# Fitting a minibinder to an AlpA family regulator

The surface to be covered is a patch of helices, with neighbouring loops and a short stretch of strand, on an AlpA family transcriptional regulator from Pseudomonadota. The binder is a helical miniprotein of 94 residues.

Target sequence: MIEDRYIRIKELAVMLSIGKSTIYRLVQENKFPKQIKLTERTAVWRLSVINAWVTEKENIQTVRNPQL

Starting binder: SEEIIEFIENSADEIQDYLDLLENNELSEKEVDKIYAKILKIIYKAYILIDDMIKKYRGKPLGERGKRLQRRVERLDDKFEALQDKLEELADQQ

Folding the sequences together gives this model.
Amino acid sequence: MIEDRYIRIKELAVMLSIGKSTIYRLVQENKFPKQIKLTERTAVWRLSVINAWVTEKENIQTVRNPQL
Amino acid sequence: SEEIIEFIENSADEIQDYLDLLENNELSEKEVDKIYAKILKIIYKAYILIDDMIKKYRGKPLGERGKRLQRRVERLDDKFEALQDKLEELADQQ
């Protein structure tokens, strides 16, 4: 079980191996979960939300391109 | 274009000015919150524009002017990464 926690843009970019600018673009395009303002100074994501998003992407990929 | 790159460069300078205010002044919590909100908004917009410029120059043959503009964008990408890191460091101290 992965413990839930908040994650900021720097760690998220490393975790997903994509650039910060790509993440922000995807958020703008409604293709990535939106940030939460944890405080006025800090915008974050919940790790569980990111993991669910990744899992959903993997499931959609499997359904659209089943094994030949 | 060069106009968008200049806007991003000016945005980096604006953020540095705000960071200097945060480090060198005694500010109320509300003033600090407002400055953070401004910086975060600038960073968000800048990253979107940087992504546009990276994509614009990637995968195309470039002349010498285009190569110079591409290098400016790459340096801006690095600069905004450093600015973001500094902002997060300051937020952790607050």

All structures and binding effects here are computed, not measured. Each round mutates the parent, the best design so far, and every mutation is in the binder.

## Round 1

What happens with Asp51 to Asn in helix 2, plus Gln84 to Leu and Glu88 to Arg in helix 3?

Result: Predicted binding is weaker, and the starting design stays the parent. The model places neither design reliably on the target, so contacts cannot explain the difference.

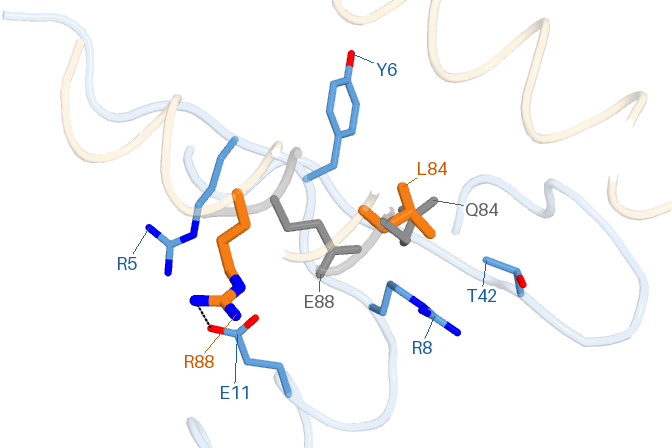
Glu88 to Arg and Gln84 to Leu with target Arg5, Tyr6, Arg8, Glu11 and Thr42; in close-ups, old side chains are gray, new ones orange and target residues blue. These views use one predicted model apiece and draw its polar contacts as dashes; only those that persist from model to model count as bonds in the text.

## Round 2

What does Ile48 to Val, in helix 2, do?

Result: Predicted affinity is about the same, so Ile48 stays. The side chain is one carbon smaller, and the binding mode remains uncertain.

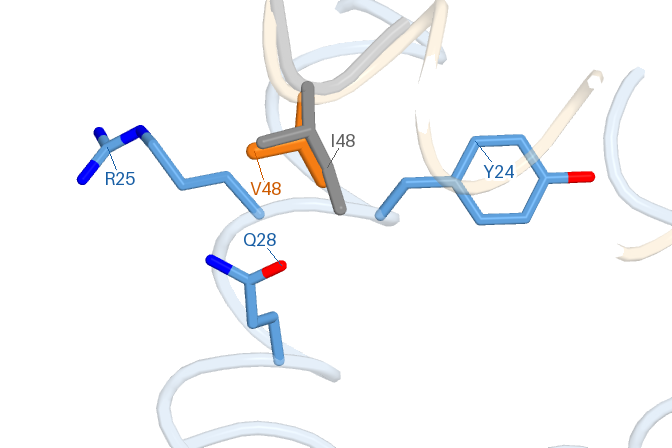
Ile48 to Val with target Tyr24, Arg25 and Gln28.

## Round 3

How does Leu40 to Tyr, in helix 2, fare?

Result: Predicted affinity rises, and Tyr40 is carried forward. A well-defined complex now appears, with the tyrosine lying against target Arg41 and hydrogen-bonding to its backbone. Leucine's side chain cannot make that bond, which may help fix the binder's position.

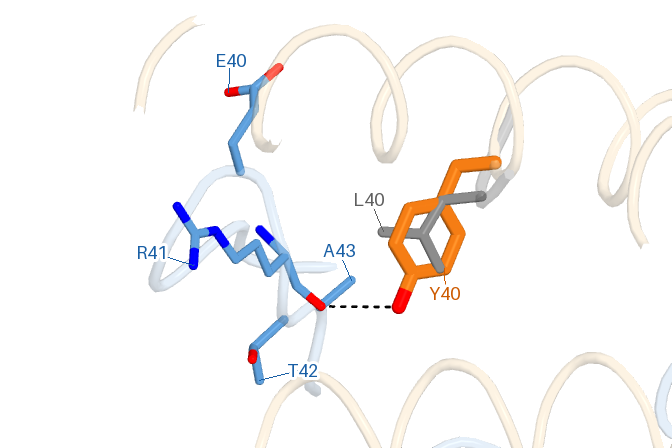
Leu40 to Tyr with target Glu40, Arg41, Thr42 and Ala43.

## Round 4

What follows from Tyr47 to Arg and Ile54 to Met in helix 2, with Glu88 to Gln in helix 3?

Result: The variant is predicted to bind far worse and is dropped. Its placement becomes unreliable. In the parent, Tyr47 rests on target Lys20, Ser21 and Tyr24, Ile54 grazes Ser21, and Glu88 lies against Arg8. Adding positive charge and removing negative charge near basic residues plausibly hurts, but no single mutation can be blamed.

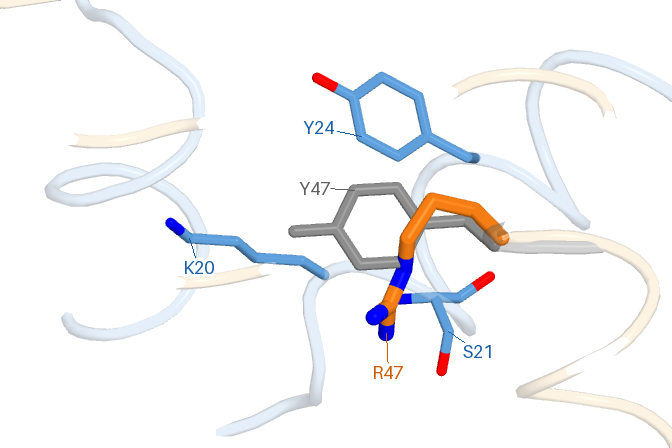
Tyr47 to Arg with target Lys20, Ser21 and Tyr24.

## Round 5

What is the effect of Glu81 to Asp, in helix 3?

Result: Predicted binding is stronger, and Asp81 joins the parent. Glutamate only packs against target Lys20, whereas the shorter aspartate also forms a salt bridge with it. That pairing apparently outweighs the loss of hydrogen bonds from binder Tyr44 to target Gln35 and from binder Gln84 to target Tyr24.

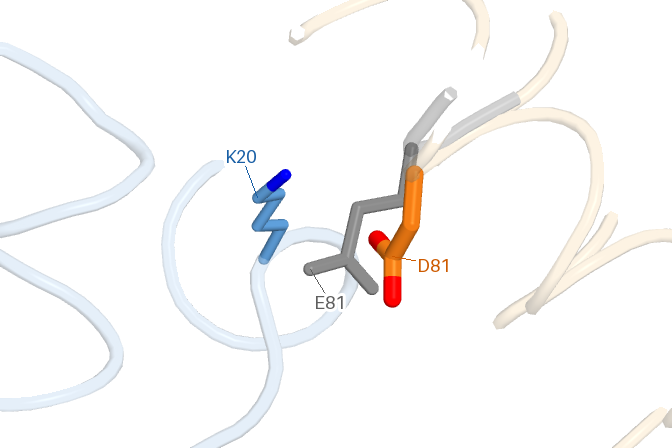
Glu81 to Asp with target Lys20.

## Round 6

What happens with Tyr47 to Met, Asp52 to Asn and Lys55 to Glu, all in helix 2?

Result: The trio comes out ahead in the prediction and is kept. Met47 covers target Lys20, Ser21 and Tyr24, as tyrosine did. Asp52's salt bridge to target Arg25 goes, but so does Lys55's like charge beside it, and both replacements only brush the arginine.

Elsewhere, binder Asp51 and Asp77 gain hydrogen bonds to target Thr22 and Ser21, respectively, while binder Ile48 loses contact with Arg25 and binder Asp85 loses its salt bridge to Lys10. Relief of repulsion may contribute, but the credit cannot be divided.

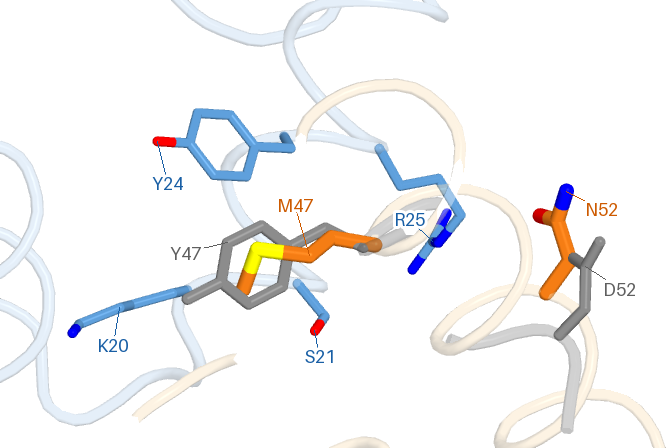
Tyr47 to Met and Asp52 to Asn with target Lys20, Ser21, Tyr24 and Arg25.

## Round 7

How do Ile48 to Met in helix 2 and Ala91 to Leu in helix 3 fare?

Result: Predicted affinity falls sharply, and neither is kept. No dependable complex emerges. The parent's Ile48 sits against target Tyr24 and Gln28, while Ala91 just reaches Arg41 and Thr42. Either longer side chain might disturb the fit.

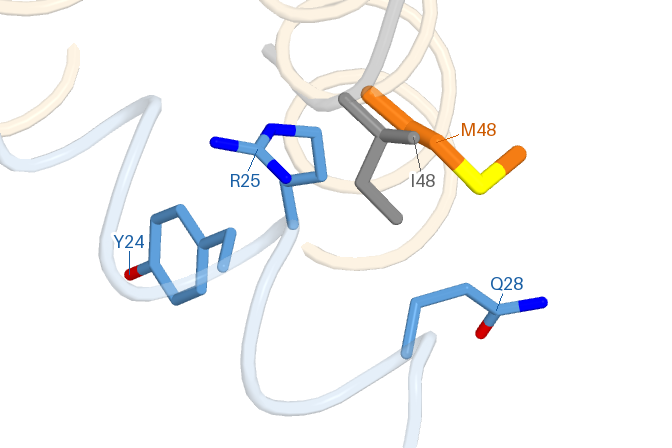
Ile48 to Met with target Tyr24, Arg25 and Gln28.

## Round 8

What does Tyr44 to His, in helix 2, do?

Result: Predicted binding is essentially unchanged, and Tyr44 stays. Histidine preserves the packing on target Tyr24 but lacks tyrosine's hydrogen bond to Gln28. Binder Glu55 gains a salt bridge to target Arg25, which may compensate.

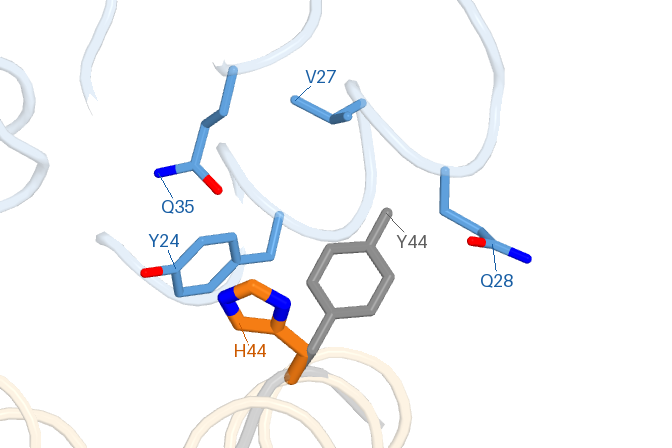
Tyr44 to His with target Tyr24, Val27, Gln28 and Gln35.

## Round 9

What follows from Asp33 to Gln, in helix 2?

Result: Predicted binding is much weaker, so Asp33 remains. The model can no longer place the binder with confidence. The aspartate lies against target Glu40 and forms a salt bridge with Arg41. Neutral glutamine cannot supply that charge, suggesting the bridge is an anchor.

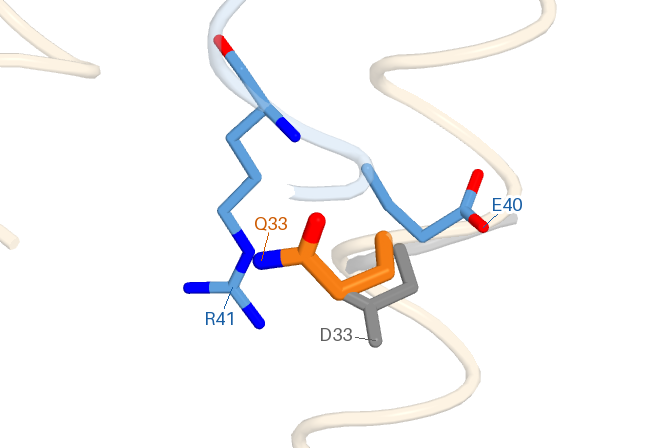
Asp33 to Gln with target Glu40 and Arg41.

## Round 10

What is the effect of Tyr36 to His, in helix 2?

Result: The variant is predicted to bind better and becomes the parent. Both rings pack against target Arg41, but the smaller histidine also hydrogen-bonds to its backbone. Binder Tyr40 leaves Arg41 to bond with target Gln35, and binder Ala91 settles against Arg41. This rearrangement seems worth the cost of binder Asp33 nearing the like charge of target Glu40.

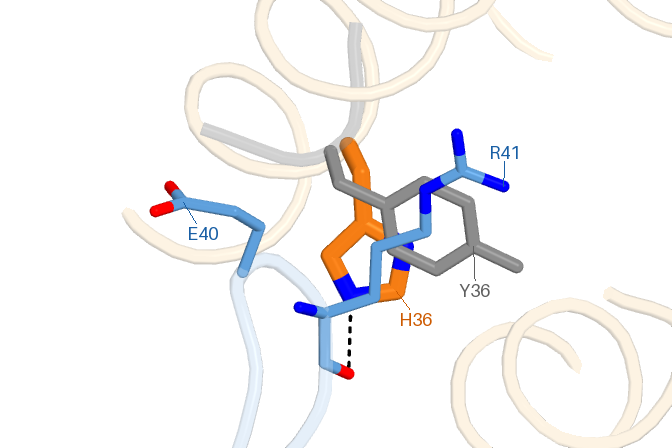
Tyr36 to His with target Glu40 and Arg41.

## Round 11

What happens with Glu88 to Trp and Ala91 to Trp, both in helix 3?

Result: The pair comes out far behind in the prediction and is discarded. The binding mode becomes uncertain. In the parent, Glu88 forms a salt bridge with target Arg8 and hydrogen-bonds to the backbone of Ile9 and Lys10, interactions tryptophan cannot reproduce. A bulky ring at 91 may also crowd target Arg41, so either mutation could be responsible.

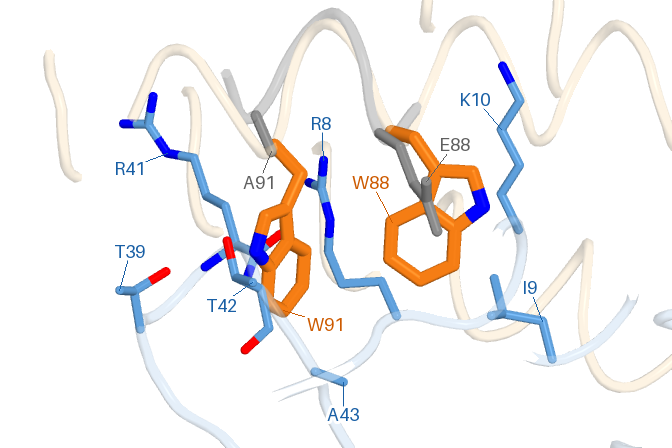
Glu88 to Trp and Ala91 to Trp with target Arg8, Ile9, Lys10, Arg41 and Thr42.

## Round 12

How does Ile48 to Phe, in helix 2, fare?

Result: Predicted affinity holds about level, and the parent stands. The ring keeps contact with target Gln28 but trades Tyr24 for Arg25, while binder Tyr44 gains packing and a backbone hydrogen bond with Gln28. The site seems to accept extra bulk without rewarding it.

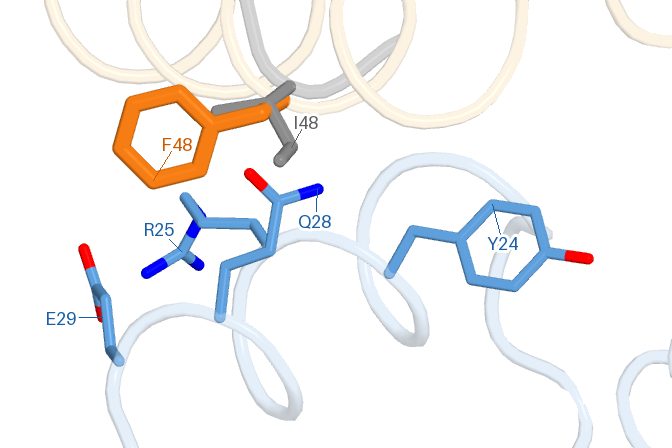
Ile48 to Phe with target Tyr24, Arg25, Gln28 and Glu29.

## Round 13

What does Asp51 to Ile, in helix 2, do?

Result: Predicted affinity falls steeply, and Asp51 is retained. The variant has no well-defined position on the target. Aspartate nestles against target Ser21, Thr22 and Arg25, hydrogen-bonding to the threonine and pairing with the arginine's charge. A branched hydrocarbon can do neither and probably fits this polar spot poorly.

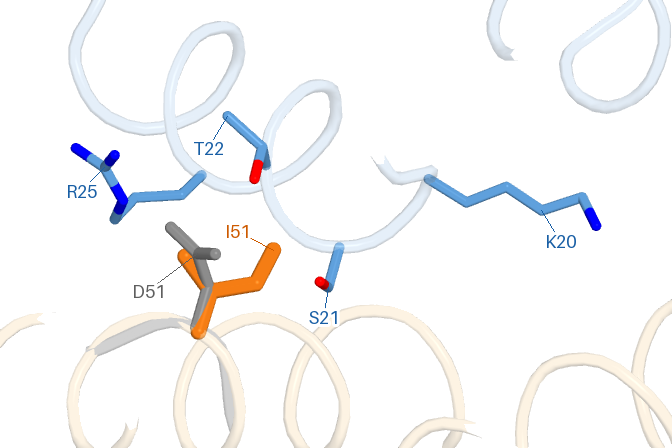
Asp51 to Ile with target Lys20, Ser21, Thr22 and Arg25.

## Round 14

What follows from Met47 to Pro, in helix 2?

Result: The design is predicted to bind far worse, so Met47 stays. A reliable complex is lost. Proline lacks methionine's reach across target Lys20, Ser21 and Tyr24, and with no backbone amide hydrogen it probably distorts the helix too.

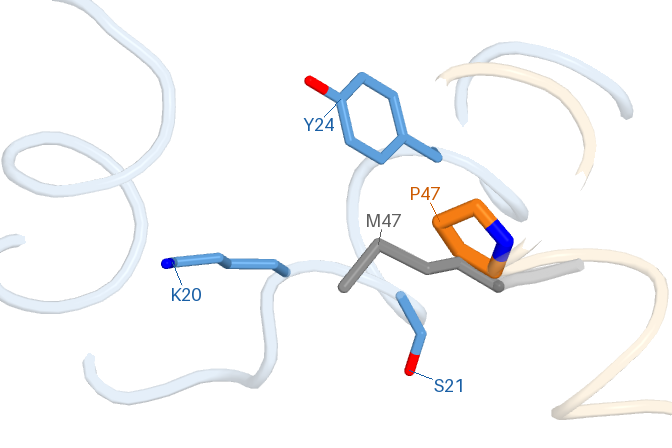
Met47 to Pro with target Lys20, Ser21 and Tyr24.

## Round 15

What happens with Ile48 to Val in helix 2 and Gln84 to Ser in helix 3?

Result: Predicted affinity rises, and both are carried forward. Val48 preserves the packing on target Tyr24 and Gln28, and binder Tyr44 gains packing and a hydrogen bond with Gln28. Ser84 still meets target Lys20 but gives up glutamine's contact with Ile9 and hydrogen bond to Tyr24.

Smaller side chains may let the helices settle more comfortably. Val48 alone made no clear difference in round 2, but that parent was different, so neither mutation can claim the gain.

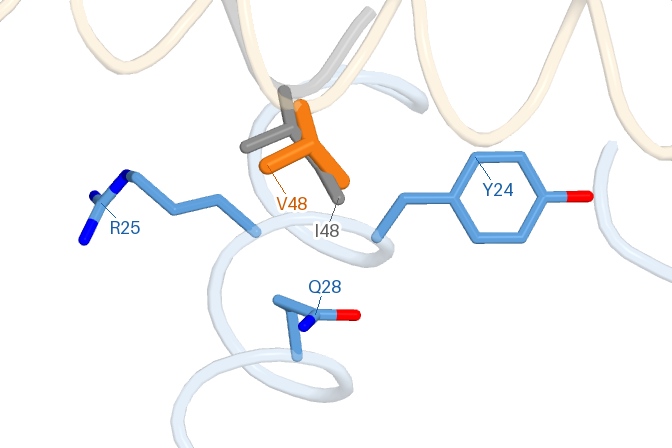
Ile48 to Val with target Tyr24, Arg25 and Gln28.

## Round 16

How do His36 to Glu and Asp51 to Met, both in helix 2, fare?

Result: Predicted binding is weaker, and the parent is unchanged. Glu36 still packs against target Arg41 and Met51 against Ser21, Thr22 and Arg25, but Asp51's hydrogen bond and salt bridge vanish. Binder Glu29 also loses its bonds to Arg41, and binder Tyr44 its packing on Gln28.

New contacts from binder Tyr40 to target Ala43, and from binder Asn52 and Glu55 to Arg25, apparently fall short. Losing Asp51 is a likely cause, given round 13, though Glu36 may share the blame.

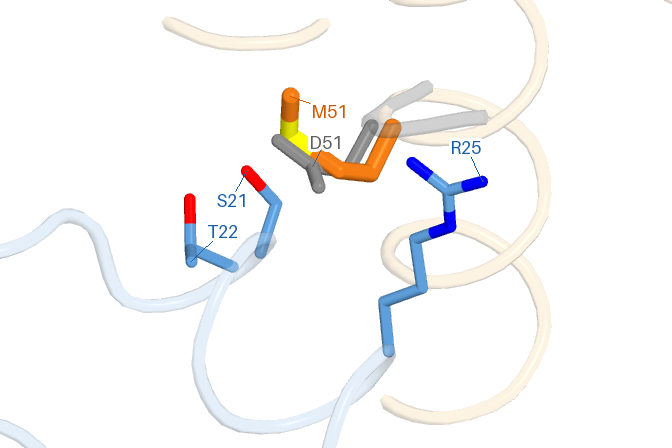
Asp51 to Met with target Ser21, Thr22 and Arg25.

## The best design

The round 15 design is best overall and is predicted to bind far better than the start, with a confidently modelled interface. It carries His36, Tyr40, Met47, Val48, Asn52, Glu55, Asp81 and Ser84.

Final binder: SEEIIEFIENSADEIQDYLDLLENNELSEKEVDKIHAKIYKIIYKAMVLIDNMIEKYRGKPLGERGKRLQRRVERLDDKFDALSDKLEELADQQ

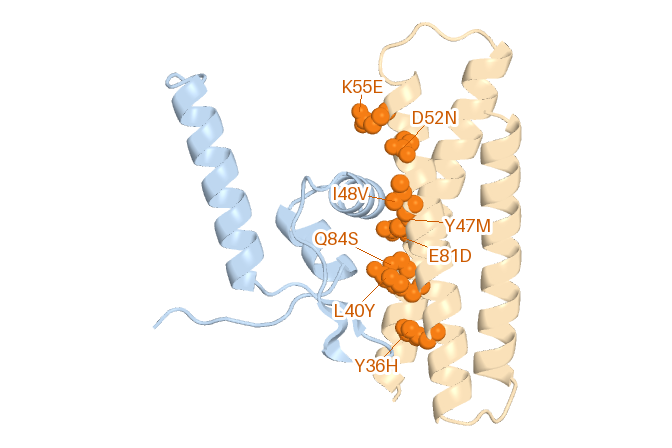
The whole final complex, with the target pale blue, the binder pale orange and side chains that differ from the start as orange spheres.

## What this target wants

The predictions favor acidic side chains facing the target's arginines and lysines. Single mutations support binder Asp33 at target Arg41, Asp51 at Thr22 and Arg25, and Asp81 at Lys20. In the final model, binder Glu29 also pairs with Arg41, Asp85 with Lys20, and Glu88 and Asp92 with Arg8, though none is tested alone.

Between these charges, the predictions favor polar rings at binder positions 36 and 40, with histidine against target Arg41 and tyrosine bonding to Gln35. Around target Tyr24, they accept tyrosine or histidine at binder position 44, methionine or tyrosine at 47, and valine, isoleucine or phenylalanine at 48.

They argue against removing the acid at 33, hydrophobic residues at 51 and proline at 47. Replacing Glu88 or enlarging Ala91 also accompanies weaker predicted binding, though only ever alongside other mutations.